# A helical minibinder on the replication termination protein

The surface covered by this binder was a largely helical face of the replication termination protein from Bacillaceae, a mix of aromatic, aliphatic and charged side chains joined by stretches of loop and strand. All structures and binding effects described here were computed, and none was measured.

Target sequence: MEKEVKPRNRDNFLIKQRAFVKLYLLSWIEQGRPYGQEMLDDFYKTFKHFNYKPNHSEVYKGLHELLDDGIISRARIIKEGSKRKELKVYEIANKDEARRYKKQVKEDLDRSIGLLNKAVRDNF

Starting binder, 86 residues: SDEEDEEEVEELREDFKEMMSLFRDAKRKGKRDEIEDFGDYARDFKKQAKKIRKKNDSDAAKELEEAIESGMEAYDEIMEELEEEE

The predicted pose of the binder on its target:
Amino acid sequence: MEKEVKPRNRDNFLIKQRAFVKLYLLSWIEQGRPYGQEMLDDFYKTFKHFNYKPNHSEVYKGLHELLDDGIISRARIIKEGSKRKELKVYEIANKDEARRYKKQVKEDLDRSIGLLNKAVRDNF
Amino acid sequence: SDEEDEEEVEELREDFKEMMSLFRDAKRKGKRDEIEDFGDYARDFKKQAKKIRKKNDSDAAKELEEAIESGMEAYDEIMEELEEEE
């Protein structure tokens, strides 16, 4: 017996920008990438082809939501240089919650992709 | 065009206003990590504002750059205070 998916009334028609940003932040943290200015540059490079860059406030809020939810934690690495440079590095604090969150975002992404594809197929 | 440049200035200005609101909230709540993180974003705002002024040196772009500089000064003062408390 197939499980029926219940229709939902959502405030957001497609995946929210905040969730999209948090997905990339989380994935980059899982890869051990440094944070701060480098992460903003990574958003600019990654999405240049789509003429998309998130607002600073969206990235800032996304990062701190992941911290507040206990999914990531702050770590600090001091890099060699003429003046001690601190490179803020974040790490996964709760692997199960990180996995659960990414699964939730994947479901939202799949729905968004499906809706957009249907619109293209039906009308063009 | 002048209209595209004006829109770019307005978008960055609104983003900066939101960031300053978040910064003031972080300061009020004593969230040191959030206060410290503001600096990376403020530096990027300064870089973006300079790019806009090079393309179109309007009064709006100049005012935006000055507002960003004032925000950076407030950040620096707060960071100095936090270091002295330690």

The binder's first helix lay against target residues Asn55 to Lys61, while its second ran from target Arg74 past His64 and Tyr60 to Gln37 and Tyr44. In each trial, a script made one or more swaps in the best design so far, the incumbent, and the variant was compared with it. Swaps always refer to binder residues.

## Trial 1: Gly30Lys/Asp33Glu

Gly30Lys/Asp33Glu was predicted to strengthen binding, and the variant became the incumbent. Loop position 30 made no lasting contact with the target before or after. In the second helix, Asp33 had held target Arg74 through a salt bridge and a backbone hydrogen bond, whereas Glu33 only rested against it. Binder Glu36 now paired with that arginine, and binder Asp37 lost its salt bridge to target Lys88. This exchange did not clearly explain the gain, and neither swap could be credited alone.

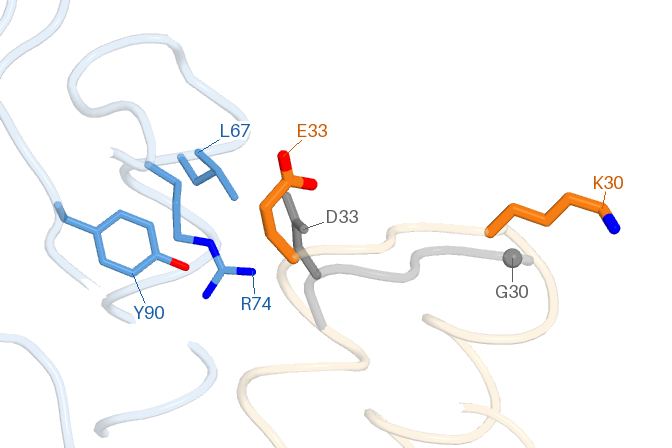
Asp33Glu and Gly30Lys near target Leu67, Arg74 and Tyr90, with old side chains in gray, new ones in orange and target residues in blue. Here and below, any dashes link polar atoms that lie close in one sampled model; the text counts only contacts that most of the models share.

## Trial 2: Ala26Leu/Tyr41Glu

Ala26Leu/Tyr41Glu was predicted to weaken binding greatly. In the first helix, Leu26 made fuller contact with target Tyr60 than alanine had. In the second, Tyr41 had nestled among target Tyr35, Leu40, His56, Val59 and Tyr60. Glutamate kept the hydrogen bond to Tyr35 but lay against only His56 and Tyr60. A charge probably suited this largely nonpolar pocket less than a ring did, although the swaps were not separated.

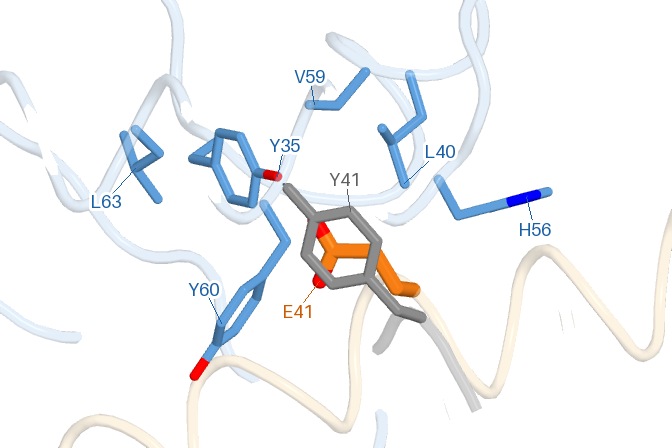
Tyr41Glu among target Tyr35, Leu40, His56, Val59 and Tyr60.

## Trial 3: Glu34Leu

Glu34Leu was predicted to destabilize the complex severely. Leucine preserved the contact with target His64 and removed a negative charge near target Asp68. However, the hydrogen bond from this position's backbone to target Tyr60 disappeared, and binder Asp37 and Tyr41 both lost touch with target Tyr35. The second helix may have shifted, at a cost greater than any relief from repulsion.

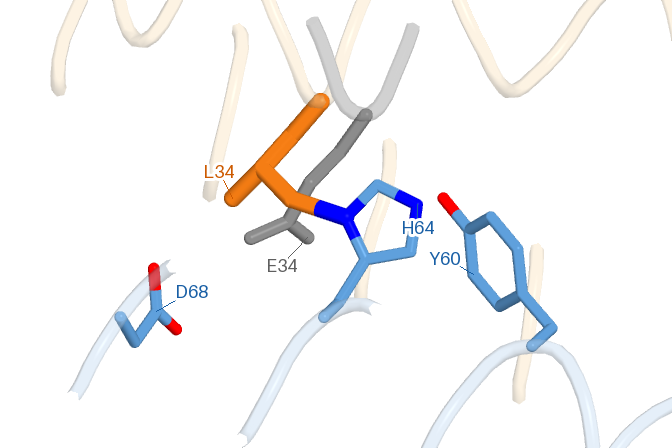
Glu34Leu beside target Tyr60, His64 and Asp68.

## Trial 4: Met19Trp/Lys47Tyr

With Met19Trp/Lys47Tyr, binding was predicted to weaken sharply. Met19, in the first helix, had fitted against target His56, Ser57 and Tyr60, but tryptophan found no stable contact. Tyr47 also gave up the lysine's faint contacts with target Gln37 and Asp41. A rigid indole plausibly could not fit where flexible methionine had, though either swap could have contributed.

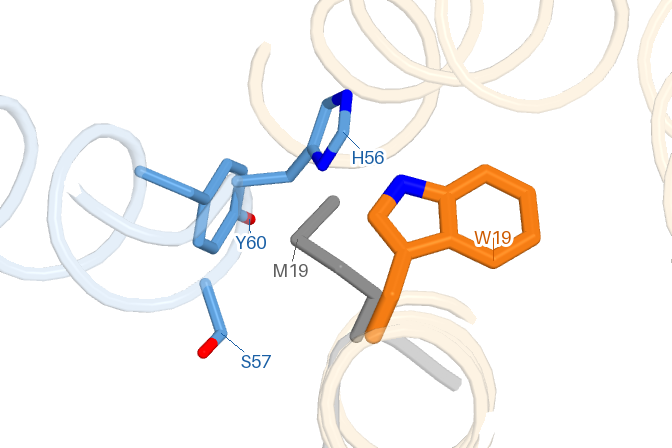
Met19Trp beside target His56, Ser57 and Tyr60.

## Trial 5: Phe23Met/Asp37Tyr

Phe23Met/Asp37Tyr was predicted to destabilize the complex drastically, and the binder could no longer be placed reliably. Phe23 had only grazed target Tyr60. Binder Asp37, in the second helix, had formed hydrogen bonds with target His64 and Tyr90 and a salt bridge with Arg74. Replacing that small carboxylate with a bulky neutral ring was the likelier cause, but the pair could not establish this.

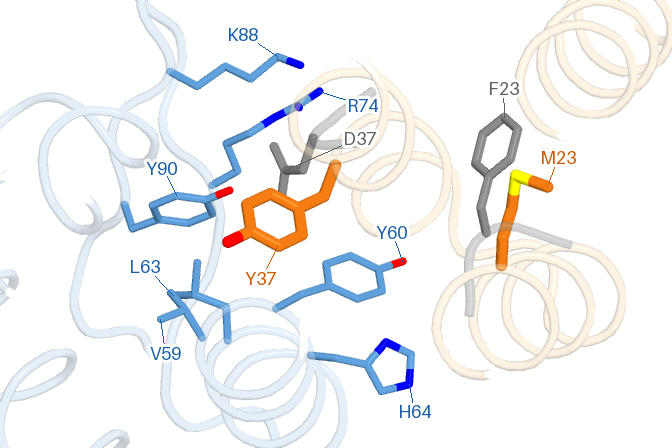
Asp37Tyr and Phe23Met with target Tyr60, His64, Arg74 and Tyr90.

## Trial 6: Ala26Pro/Arg43Ser

A large weakening of binding was predicted for Ala26Pro/Arg43Ser. Proline lost the alanine's glancing contact with target Tyr60, while serine brushed target Gln37 much as arginine had. Such small changes did not explain the result. Proline lacks the amide hydrogen that helical bonding requires, so it may have distorted the first helix.

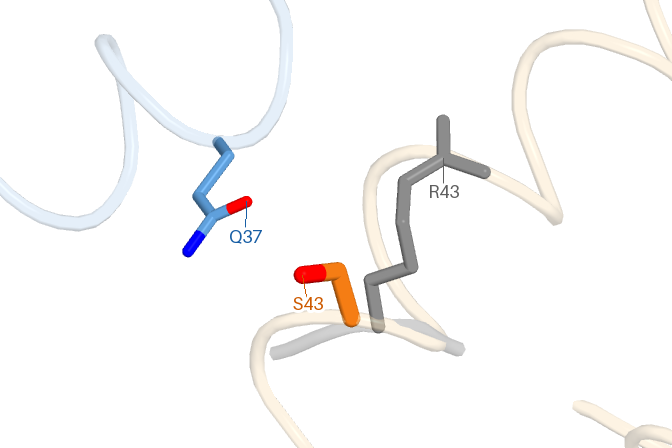
Arg43Ser near target Gln37.

## Trial 7: Asp37Met

Asp37Met was predicted to weaken binding substantially. Methionine settled against target Tyr60, Leu63, His64 and Leu67, but surrendered the aspartate's bonds to target His64, Tyr90 and Arg74. Farther away, binder Asp15 lost hydrogen bonds to target His56 and the Ser57 backbone. Nonpolar contact evidently could not replace the polar network.

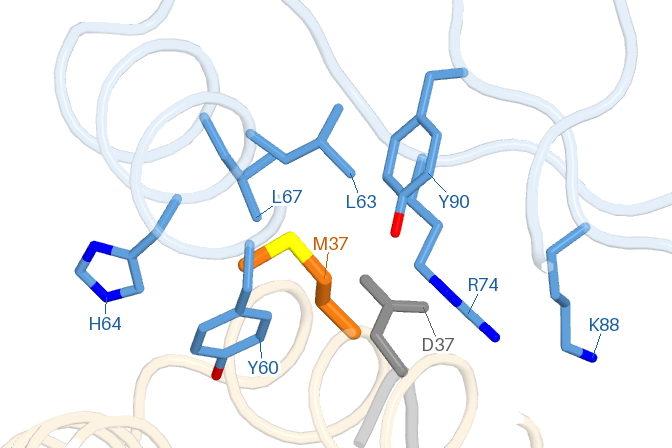
Asp37Met among target Tyr60, Leu63, His64, Leu67, Arg74 and Tyr90.

## Trial 8: Asp37Ala

Asp37Ala, too, was predicted to destabilize the complex greatly. Alanine only skimmed target Tyr60, Leu67, Arg74 and Tyr90, forming none of the aspartate's polar bonds, and binder Asp15 again lost hydrogen bonds. Since a small replacement fared poorly just as a long one had, the missing carboxylate was a better explanation than crowding.

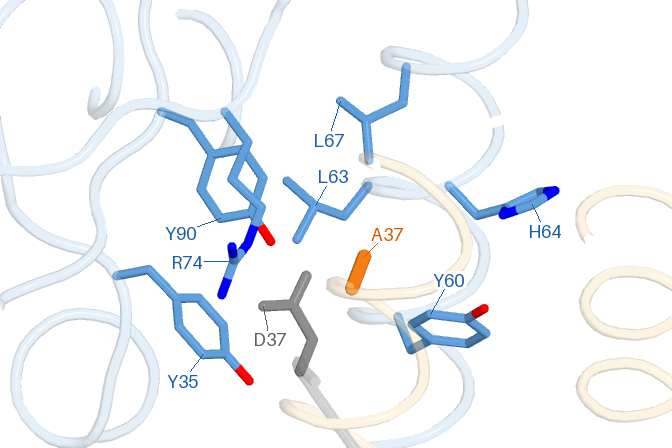
Asp37Ala near target Tyr60, His64, Leu67, Arg74 and Tyr90.

## Trial 9: Asp15Ser/Glu34Leu

For Asp15Ser/Glu34Leu, binding was predicted to weaken severely, and no dependable arrangement of the complex emerged. Asp15 had tied the first helix to the side chains and backbone of target His56 and Ser57, a task for which serine is shorter and uncharged. Glu34Leu had been costly alone but had still allowed the binder to be placed, suggesting that the loss of Asp15 added to the damage.

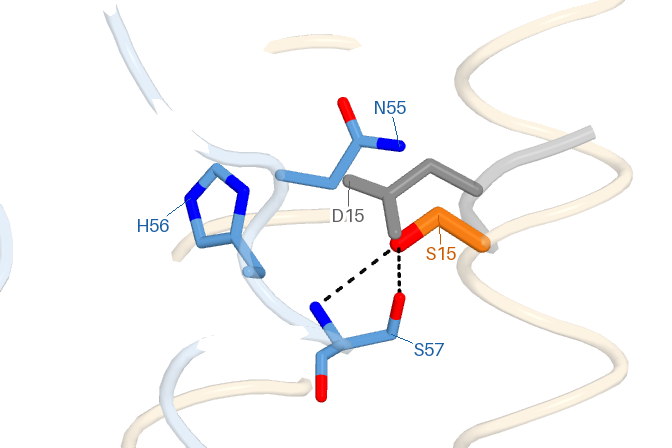
Asp15Ser beside target Asn55, His56 and Ser57.

## Trial 10: Asp37Tyr/Gln48Trp

Asp37Tyr/Gln48Trp was predicted to destabilize the complex profoundly, leaving the binder's position uncertain. Gln48, farther along the second helix, had made only fleeting contact with target Lys53 and His56. Tryptophan's effect there was unresolved, but the outcome matched every other removal of the carboxylate that joined target His64, Arg74 and Tyr90.

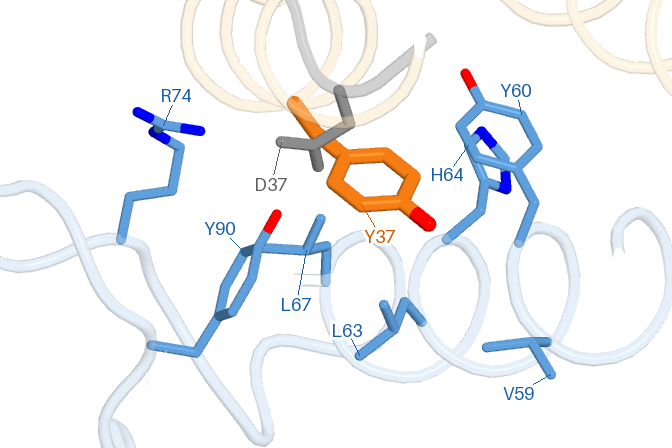
Asp37Tyr among target Tyr60, His64, Arg74 and Tyr90.

## Trial 11: Glu34Met/Arg43Asn

Glu34Met/Arg43Asn was predicted to weaken binding by a wide margin. Met34 leaned on target Tyr60 but lost both the backbone hydrogen bond to it and the contact with target His64. Asn43 no longer reached target Gln37, and binder Glu33 and Glu36 lost side-chain contacts with target Arg74. The resemblance to Glu34Leu suggested that a nonpolar residue at 34 unsettled this end of the helix, though Asn43 could have shared the blame.

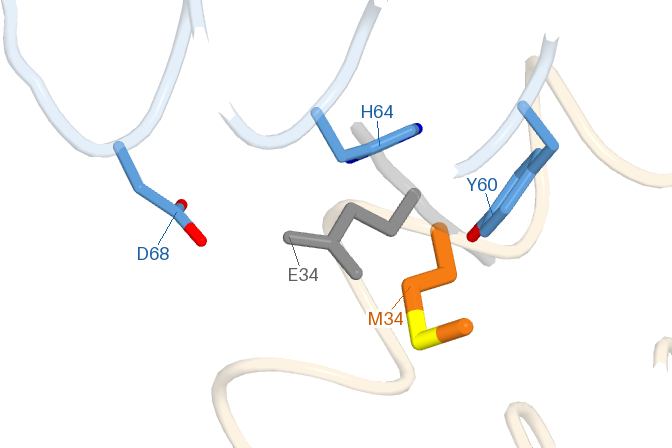
Glu34Met beside target Tyr60, His64 and Asp68.

## Trial 12: Phe38Leu

The single swap Phe38Leu was predicted to destabilize the complex. Leucine, in the second helix, touched target Tyr60 more fully than phenylalanine had. Yet binder Glu34 lost its backbone hydrogen bond to Tyr60, and the salt bridges from binder Lys31 and Glu36 to target Asp68 and Arg74 opened, although binder Glu33 gained one to Arg74. The ring may have served mainly to keep its neighbors positioned.

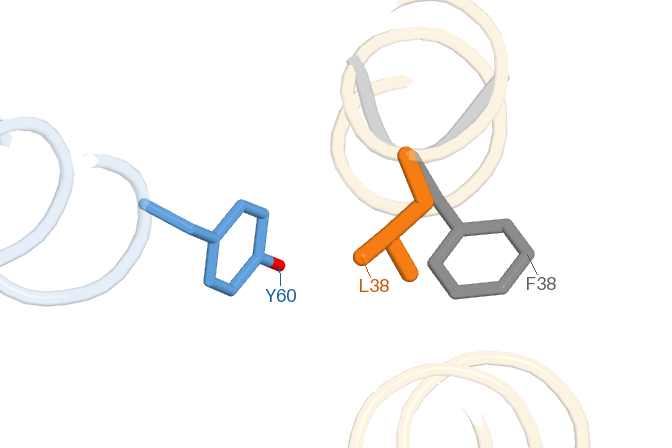
Phe38Leu next to target Tyr60.

## Trial 13: Leu22Asn

Binding was predicted to weaken with Leu22Asn. From the first helix, leucine had covered target Ser57, Tyr60 and Lys61, while asparagine reached only Tyr60. Binder Asp44 also let go of target Gln37. A polar amide was probably a poorer partner than leucine for an aromatic ring and the hydrocarbon stem of a lysine.

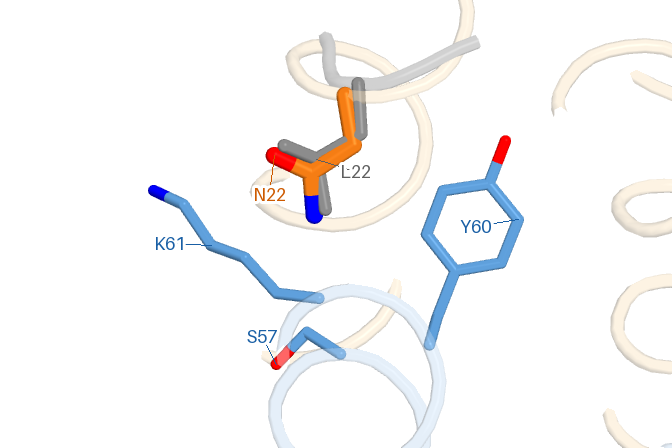
Leu22Asn against target Ser57, Tyr60 and Lys61.

## Trial 14: Asp44Glu/Phe45Leu

Asp44Glu/Phe45Leu was predicted to destabilize the complex. Both swaps in the second helix were conservative, and Leu45 still met target His56. Glu44 kept the hydrogen bond to target Gln37 but lost the one to His56, from which binder Met19 also withdrew. The fit around this histidine seemed sensitive to length and shape, though the two effects could not be told apart.

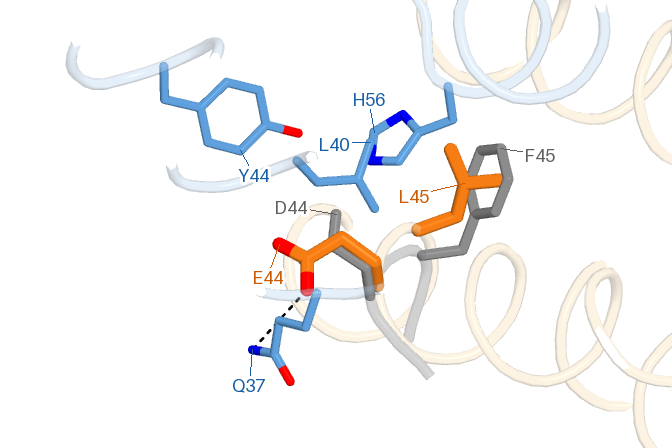
Asp44Glu and Phe45Leu with target Gln37, Leu40, Tyr44 and His56.

## Trial 15: Tyr41His

Tyr41His was predicted to strengthen binding, and this variant became the incumbent. Histidine retained the tyrosine's contacts with target Tyr35, Leu40, His56, Val59 and Tyr60, including the hydrogen bond to Tyr35, and added a hydrogen bond to His56. Binder Gln48 also bonded to His56, while binder Asp15 lost its bond to that side chain. Unlike glutamate, imidazole apparently supplied polar atoms while still filling the pocket with a ring.

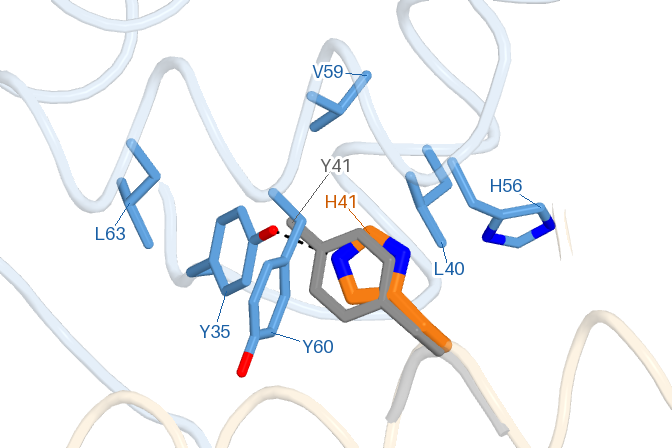
Tyr41His among target Tyr35, Leu40, His56, Val59 and Tyr60.

## Trial 16: Arg43Glu

Arg43Glu was predicted to leave binding essentially unchanged, so the incumbent stayed. Arginine had sat near the like charge of target Lys88, whereas glutamate formed a salt bridge with target Arg84, as did binder Asp76. The hydrogen bond to target Gln37 passed from binder Asp44 to binder Lys47. The new ion pairs may have been too exposed to water to yield a net gain.

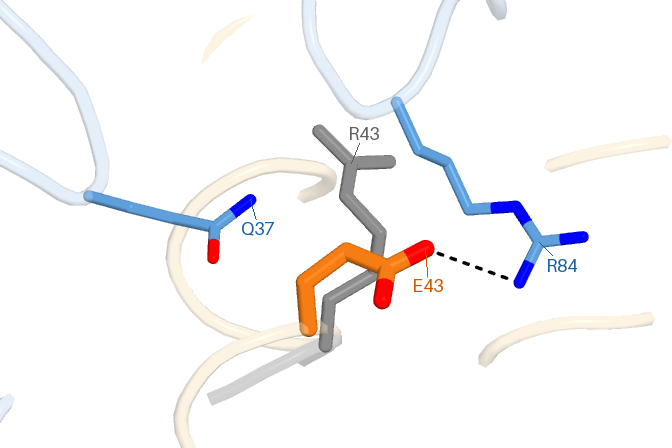
Arg43Glu with target Gln37 and Arg84.

## What the target wanted from a binder

The best design carried Gly30Lys/Asp33Glu/Tyr41His. It was predicted to bind far more strongly than the starting binder, with a confidently modelled interface.

Final binder: SDEEDEEEVEELREDFKEMMSLFRDAKRKKKREEIEDFGDHARDFKKQAKKIRKKNDSDAAKELEEAIESGMEAYDEIMEELEEEE

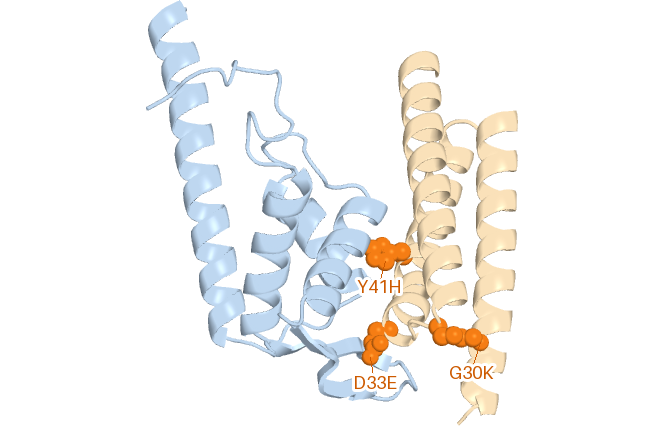
The whole final complex, with the target in pale blue, the binder in pale orange and side chains that differ from the start as orange spheres.

The predictions favored polar anchors set around close nonpolar contact with target His56 and Tyr60. The clearest preference was for aspartate at binder position 37, linking target His64, Arg74 and Tyr90. Position 41 favored a ring able to form hydrogen bonds, with histidine ahead of tyrosine. Leucine was preferred at 22, glutamate at 34 despite the nearby target Asp68, and phenylalanine at 38 despite its slight direct contact. Paired swaps gave more tentative support for keeping binder Asp15, Met19, Asp44 and Phe45 around target His56, and for Lys30 with Glu33.

The predictions argued against nonpolar replacements at binder positions 34 and 37 and, less certainly, against tryptophan at 19, proline at 26 and glutamate at 41. Reversing the charge at 43 brought no predicted benefit. On this surface, a new contact tended to be worth little if it came at the expense of the existing polar network.